Engineer: The target is a membrane-bound serine protease from Staphylococcus, possibly just one domain: MDKVILKDSTNSESGYNSHDNRSHLVGKTAQTVTDLRPAGIIFCENERIDAVSDGNFILRNKTVKILEVEGTRVVVREVD

The starting antibody Fv is: VH: EVQLQQSGPELEKPGASVKISCMASGYTSTDNSFNWVKQSNGKSLEWIGNILIRYDFIRYNQKFKDKATLTVDKSSSTAYMQLKSLTSEDSAVYYCARQDFDGTKLSAMEYWGQGTSVTVSS VL: DIVMTQSPATLSVTPGDRVSLSCRASQSVTNNLHWYQQKSHESPRLLIKYASQSVIPSRFSGSGSGSDFTLSINSVEPEDVGVYYCQNGLGDAYTFGSGTKLEIK

Predicted complex (target, then binder):
């Protein structure tokens, strides 16, 4: 279980800076690491990112597109 | 300490395929990636792609997606790259390299194999 | 792809010199920029990760962020002869500069 690691390690200014730095990811594709029901984890290029689906649940190991980044919130939609 | 041992030199004809290997030893973690890098003319470096072992995620440089196929055998800690439809432009030294993954982010390429020379001639 | 431009192409120096190697990205890569050294007939070797994080305590240091980066060698030694590459770690593909060849006069 890594739920504590995800929460505990990201509440610093680095966590916010990482999400602010993530606006460049809009339009890029990623892979789901977990189911998104609607929240979960994606992997985009070099890192794991907390994300939410754009409506429908998305299963793990699916290709998604990053639609928007707002602060810490990354919204994705399944493609193909 | 992690060590990467690549397969030996290859001499092939145009149109053939070649599969080169990269075996990791000195295990530290399964949370890392294997990268492949082409070096042409002893200088130009081009990233071909990587495979993130934990999730079996494969990412290709678009330039190479129709040329290279990346696979991994987790039980032997061995990565493979197959190059198809070889031409003289594929003659190069090919390196494998590993990025460690700290659970959140991939690091730089910290460990490199010794390189595999591929020569394509008629 | 993010284009990485290195200058100068060749740098001829005397042992003991302090030198700086330049790397410019065609767009911001934040601090996701790494430096490698490649000596003749050897594999590349990581020197600096994330612009400024030295892998081994050494005469090498890195600086910069965004699109302009510098690798500094505070006192060049003959063993530093080789080619130095910067690498973008942010874009759709990792990309390398064309390298700076360091040689001793």
């Amino acid at each position: 279980m890594d739920k504590v690691i995800l929460k505990d390690s990201t509440n610093s200014e680095s966590g916010y800076n990482s999400h602010d730095n993530r606006s460049h990811l809009v339009g890029k594709t990623a892979q789901t690491v977990t189911d998104l029901r609607p929240a979960g984890i994606i992997f985009c290029e070099n890192e794991r990112i907390d994300a939410v689906s754009d409506g429908n649940f998305i299963l793990r190991n699916k290709t998604v597109k990053i639609l928007e980044v707002e602060g810490t919130r990354v919204v994705v939609r399944e493609v193909d | 300490e992690v060590q990467l041992q690549q397969s030996g030199p290859e001499l092939e004809k145009p149109g053939a395929s070649v599969k080169i290997s990269c075996m990791a030893s000195g295990y530290t973690s399964t949370d890392n990636s294997f990268n492949w890098v082409k070096q042409s003319n002893g200088k130009s470096l081009e990233w071909i792609g990587n495979i993130l072992i934990r999730y079996d995620f494969i990412r290709y440089n678009q330039k190479f997606k129709d040329k290279a196929t990346l696979t991994v055998d987790k039980s032997s800690s061995t990565a493979y790259m197959q190059l198809k439809s070889l031409t003289s432009e594929d003659s190069a030294v090919y390196y494998c390299a590993r990025q460690d993954f700290d659970g959140t982010k991939l690091s730089a390429m910290e460990y490199w194999g010794q390189g595999t020379s591929v020569t394509v001639s008629s | 792809d993010i284009v990485m431009t290195q200058s100068p192409a060749t740098l001829s120096v005397t042992p003991g010199d302090r030198v700086s190697l330049s790397c410019r990205a065609s767009q911001s890569v934040t601090n996701n920029l790494h430096w490698y050294q490649q000596k003749s007939h050897e594999s590349p070797r990581l020197l600096i990760k994330y612009a400024s994080q030295s892998v081994i305590p050494s005469r090498f240091s890195g600086s910069g962020s965004g699109s302009d980066f510098t690798l500094s060698i505070n006192s060049v030694e003959p063993e530093d002869v080789g080619v130095y590459y910067c690498q973008n770690g942010l874009g759709d593909a990792y990309t390398f500069g064309s390298g700076t060849k360091l040689e001793i006069k």

Where do they meet?

Analyst: Mainly at the target's strand residues Gln31, Phe43, Glu47 and Arg48 and loop residues Val33, Glu45 and Asn46, which face CDR-H2, CDR-H3 and CDR-L3. Numbering is sequential along each chain; binder residues carry VH or VL, and unlabelled ones are the target's. Every structure and effect here is computed, with no experimental confirmation. Each design is compared with the parent, the best so far.

Engineer: Tell me if VH F101L and T104I with VL G89A compromise binding.

Analyst: They don't; predicted binding strengthens, making this the parent. In CDR-H3, VH Leu101 lies against Arg48 instead of Phe43, while VH Ile104 keeps its backbone hydrogen bond to Arg48 and adds contact with Glu47. VL Ala89 preserves a backbone bond to Asn46. No single mutation can take the credit.

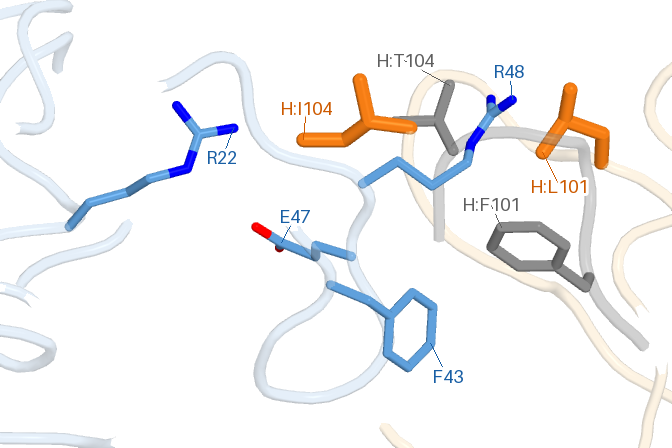
VH T104I and F101L near Phe43, Glu47 and Arg48, with old side chains gray, new ones orange and target residues blue. Each close-up shows one of several predicted models, with close polar atoms joined by dashes; the discussion ignores those that don't recur across predictions.

Engineer: Is the effect of VH K105R on affinity positive, negative, or null?

Analyst: Null in the prediction, so the parent stays. Both long, positive side chains rest against Glu47 and appear interchangeable.

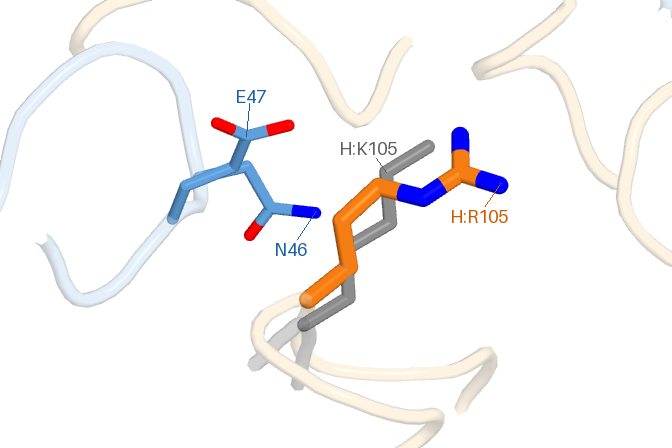
VH K105R beside Asn46 and Glu47.

Engineer: Do VH R59H and VL Y94H improve affinity?

Analyst: No, predicted affinity drops sharply, with no reliable placement of the antibody. In the parent, VH Arg59 contacts Phe43 and VL Tyr94 hydrogen-bonds to Asn46. The shorter histidines may not reach.

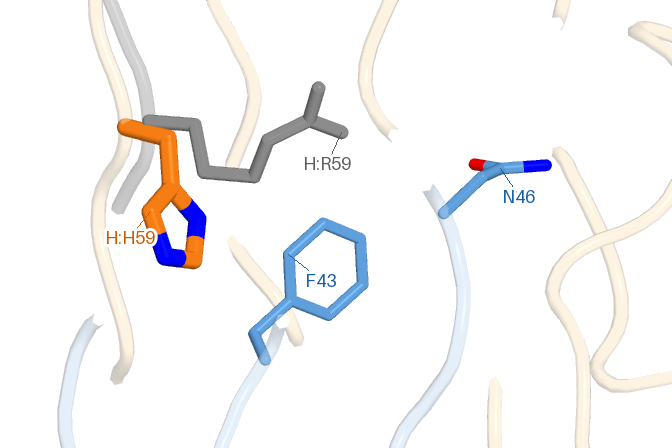
VH R59H overlaid on the parent's pose, near Phe43 and Asn46.

Engineer: Label VH L52G, D56S and I104T together as gain, loss, or neutral.

Analyst: A large predicted loss, with the docking uncertain. Glycine removes the VH Leu52 side chain that touches Phe43 and Arg48, plausibly leaving a cavity. But VH Asp56, which grazes Arg60, and VH Ile104, against Glu47, also change, so blame is unassigned.

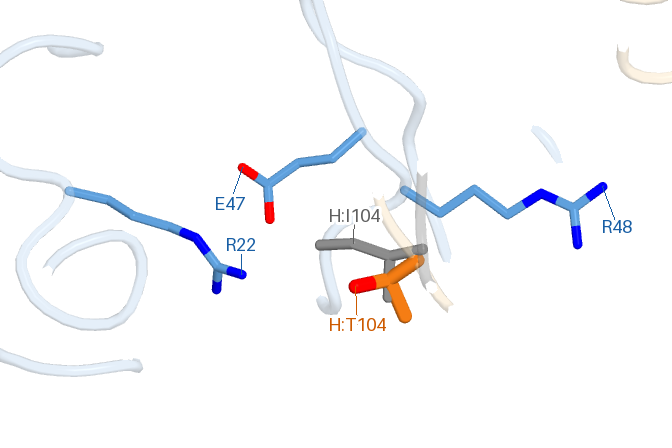
VH I104T with Arg22, Glu47 and Arg48.

Engineer: Tell me if VH R59Y compromises binding.

Analyst: Yes, severely in the prediction, and no dependable pose emerges. Arginine's flexible chain may fit beside Phe43 where a rigid ring cannot, which would also fit the histidine result.

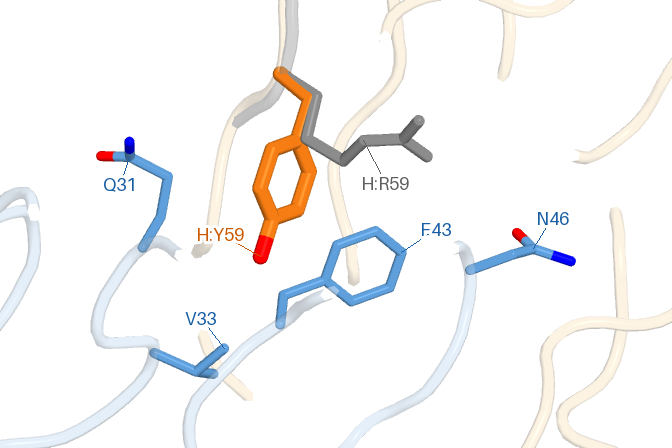
VH R59Y overlaid on the parent's pose, near Gln31, Val33, Phe43 and Asn46.

Engineer: What is the effect of VH F57I with G103R?

Analyst: Negative, as modelled. In CDR-H2, VH Phe57 spans Gln31, Val33 and Phe43; isoleucine misses Val33. VH Arg103 retains glycine's backbone bond to Arg48, but the antibody moves, and VH Tyr55 leaves Thr34 and Ile41. Either the lost ring or the added bulk could be responsible.

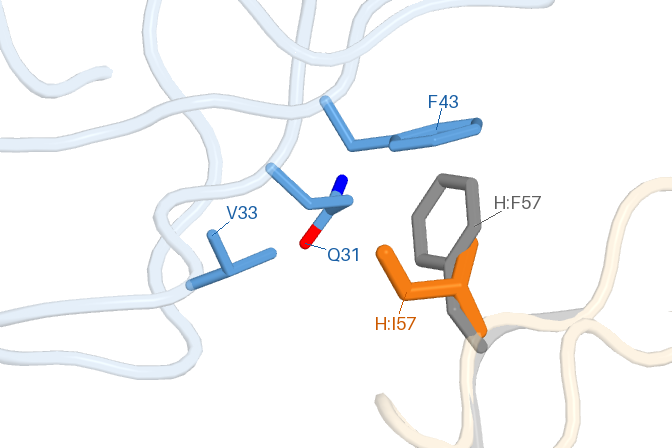
VH F57I near Gln31, Val33 and Phe43, with the parent overlaid on the new pose.

Engineer: Do VL T30R and L90K improve affinity?

Analyst: No, predicted affinity is steady, and the parent stays. VL position 30 has no stable target contact either way. VL Leu90 leans on Glu45, whereas lysine only brushes it and Asn46, so the opposite charge brings no evident benefit.

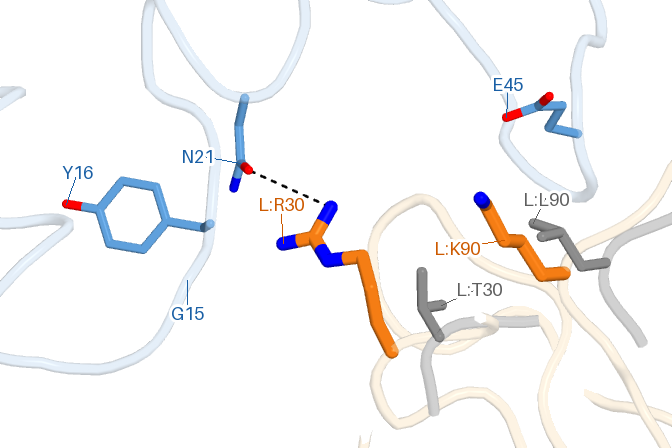
VL L90K and T30R with Gly15, Tyr16, Asn21 and Glu45.

Engineer: Label VH Y55N with VL N32S as gain, loss, or neutral.

Analyst: A large predicted loss, with no trustworthy pose. VH Tyr55 covers Val33, Thr34 and Ile41, a largely nonpolar patch that small, polar asparagine is unlikely to fill. VL Asn32 only skims Asn46, making it the weaker suspect.

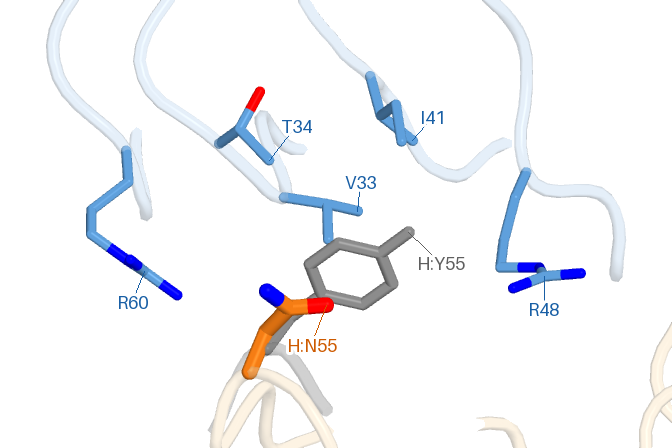
VH Y55N overlaid on the parent's pose, near Val33, Thr34, Ile41 and Arg48.

Engineer: Tell me if VH L106V and VL L90I compromise binding.

Analyst: Yes, predicted binding weakens. VH Val106 keeps leucine's Phe43 contact and backbone bonds to Asn46, and VL Ile90 still meets Glu45. VL Tyr94 loses its packing against Asn46, but the contacts explain little else.

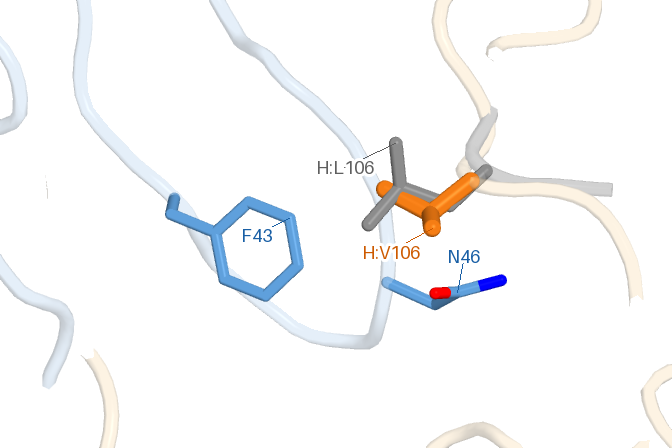
VH L106V beside Phe43 and Asn46.

Engineer: What is the effect of VH L106I alone?

Analyst: Negative in the prediction. Isoleucine still touches Phe43, but its backbone-to-backbone bond with Asn46 goes. The antibody repositions, separating VH Leu52 from Phe43 and Arg48. Branching next to the backbone, shared with valine, may fit poorly here.

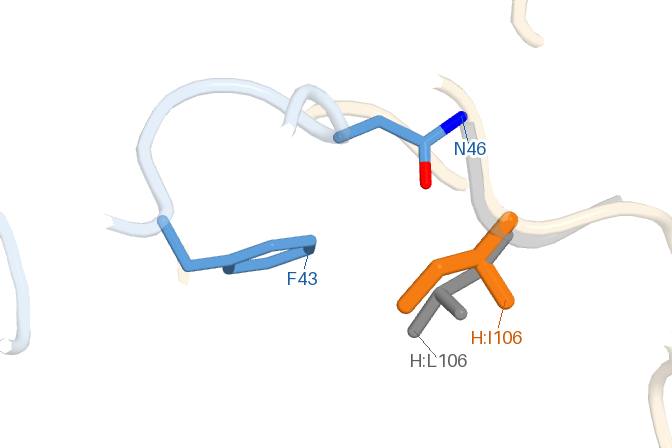
VH L106I near Phe43 and Asn46, with the parent overlaid on the new pose.

Engineer: Does VH I104T alone improve affinity?

Analyst: Yes, predicted affinity improves, and this becomes the parent. The restored threonine keeps the backbone bond to Arg48, touches His19 and hydrogen-bonds to Glu47. Its hydroxyl probably suits that acidic neighbor better than isoleucine's hydrocarbon. The earlier large loss with this mutation therefore points toward VH L52G or D56S.

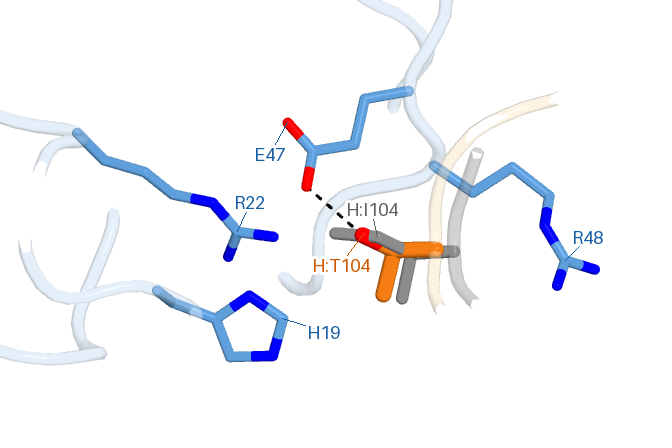
VH I104T among His19, Arg22, Glu47 and Arg48.

Engineer: Label VH F57L with L106Y as gain, loss, or neutral.

Analyst: A large predicted loss. VH Leu57 misses Val33, as isoleucine does, while VH Tyr106 keeps leucine's contacts. The altered docking breaks VH Asp56's backbone bond to Arg60 and brings VH Arg54 near Arg48, where like charges may repel.

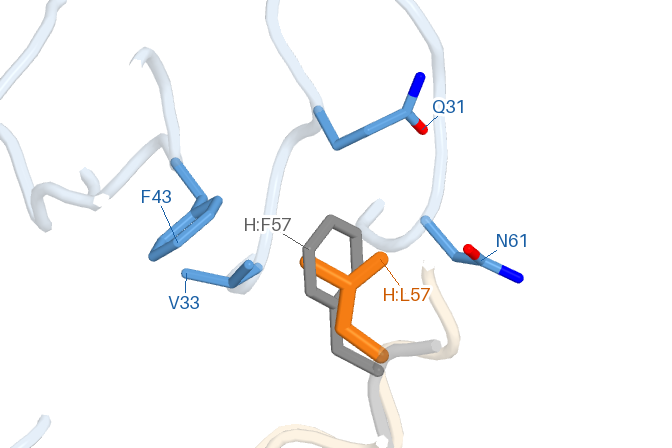
VH F57L near Gln31, Val33 and Phe43, with the parent overlaid on the new pose.

Engineer: Tell me if VH D56E and VL Y94K compromise binding.

Analyst: Yes, heavily in the prediction, which finds no convincing arrangement. VH Asp56 bonds to Arg60 through its backbone, as glutamate could in principle. Lysine removes the VL Tyr94 ring and hydroxyl that hold Asn46, a likelier cause, though not an isolated one.

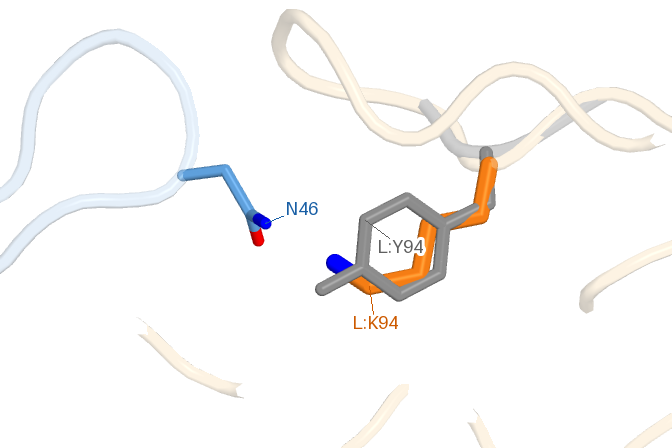
VL Y94K overlaid on the parent's pose, beside Asn46.

Engineer: What is the effect of VH L101F?

Analyst: Strongly negative, as modelled. Phenylalanine keeps Arg48 and adds Phe43, but the antibody settles differently: VH Tyr55 loses Thr34 and its backbone bond to Arg60, and VL Asp92 nears the like-charged Glu45. In this parent, the local gain seems to cost more elsewhere.

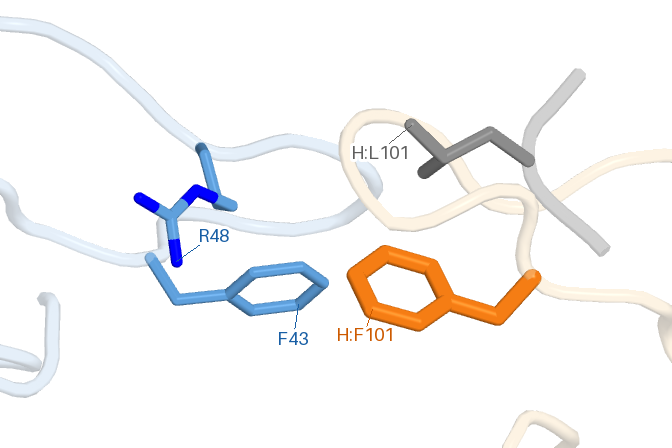
VH L101F with Phe43 and Arg48.

Engineer: Do VH F57T and L106W improve affinity?

Analyst: No, predicted affinity falls steeply. VH Thr57 hydrogen-bonds to Val33's backbone but gives up the ring's broad packing. VH Trp106 adds packing against Asn46, while VH Leu52 loses Phe43 and Arg48. The new contacts apparently cannot replace that nonpolar coverage.

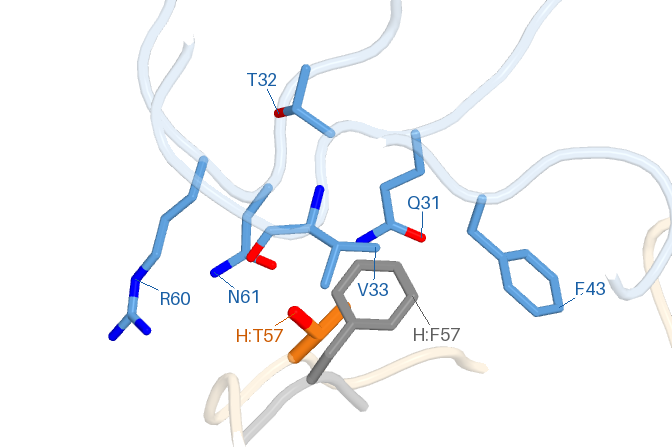
VH F57T near Gln31, Val33 and Phe43.

Engineer: Label VH Y55W with L101F as gain, loss, or neutral.

Analyst: A predicted gain, and the new parent. VH Trp55 keeps tyrosine's contacts with Val33, Thr34, Ile41, Arg48 and Arg60. VH Phe101 meets Arg48 without Phe43, and VH Gly103 gains a backbone bond to Arg48. Since VH L101F alone is harmful in the same parent, tryptophan makes the difference, perhaps because its broader ring steadies the pose.

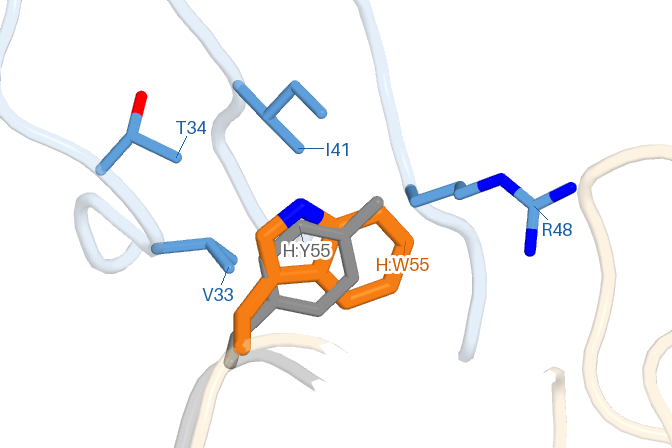
VH Y55W against Val33, Thr34, Ile41 and Arg48.

Engineer: Tell me if VL A89V compromises binding.

Analyst: No, predicted binding is intact, and the parent stays. Valine trades alanine's backbone bond to Asn46 for packing against it, apparently an even exchange.

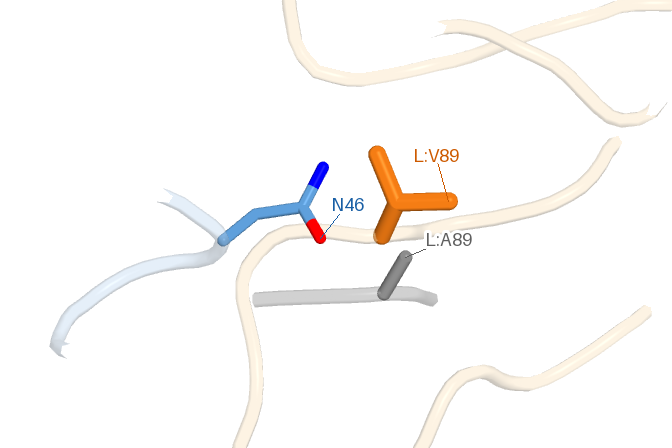
VL A89V beside Asn46.

Engineer: What is the effect of VH W55V and L106T with VL L90I?

Analyst: Strongly negative in the prediction. VH Val55 scarcely reaches Val33 and abandons the rest of tryptophan's patch, and CDR-H2 slides toward Asn61. VH Thr106 adds a hydrogen bond to Asn46, and VL Ile90 keeps Glu45. The lost ring is a plausible cause, though the mutations are not separated.

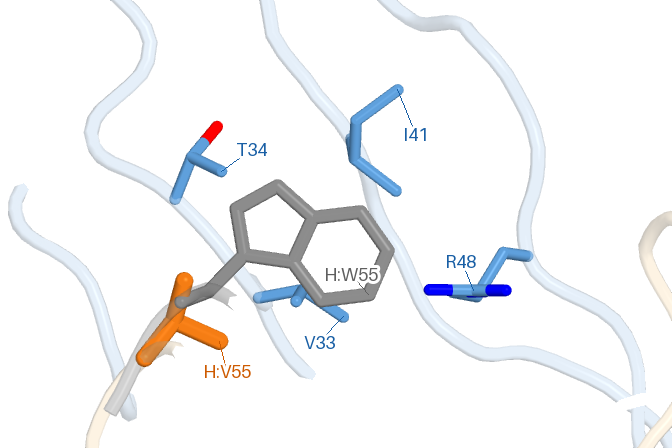
VH W55V with Val33, Thr34, Ile41 and Arg48.

Engineer: Which design is best overall?

Analyst: The one from VH Y55W with L101F, predicted to bind far better than the start in a confidently modelled complex. After the reversions, only VH Y55W and VL G89A distinguish it: VH: EVQLQQSGPELEKPGASVKISCMASGYTSTDNSFNWVKQSNGKSLEWIGNILIRWDFIRYNQKFKDKATLTVDKSSSTAYMQLKSLTSEDSAVYYCARQDFDGTKLSAMEYWGQGTSVTVSS VL: DIVMTQSPATLSVTPGDRVSLSCRASQSVTNNLHWYQQKSHESPRLLIKYASQSVIPSRFSGSGSGSDFTLSINSVEPEDVGVYYCQNALGDAYTFGSGTKLEIK

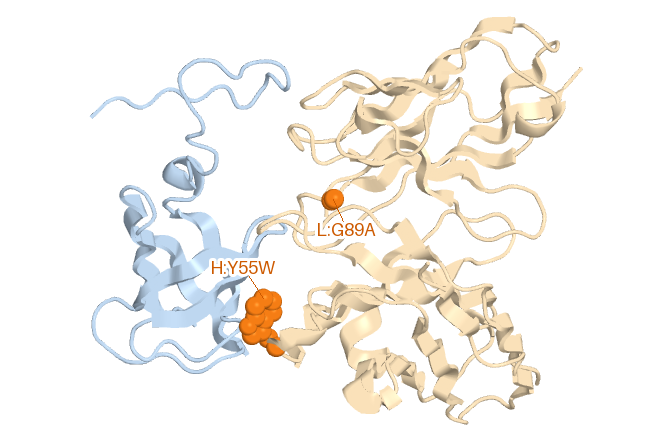
The final complex, target pale blue and binder pale orange, with side chains that differ from the start as orange spheres.

Engineer: What does this target want from a binder?

Analyst: The predictions favor aromatic coverage of its nonpolar patch: tryptophan at VH 55 over Val33, Thr34 and Ile41, and probably phenylalanine at VH 57, with VH Leu52, Arg59 and Leu106 around Phe43. Along Asn46 to Arg48, they favor intact CDR-H3 backbone bonds, threonine's hydroxyl at VH 104 and probably tyrosine at VL 94. Phenylalanine at VH 101 works alongside VH Trp55 but should not be assumed to work elsewhere.

VH 105 and VL 30, 89 and 90 allow some variation. The predictions argue against rings at VH 59, branching next to the backbone at VH 106 and, from combined mutations only, smaller side chains at VH 52, 55 and 57.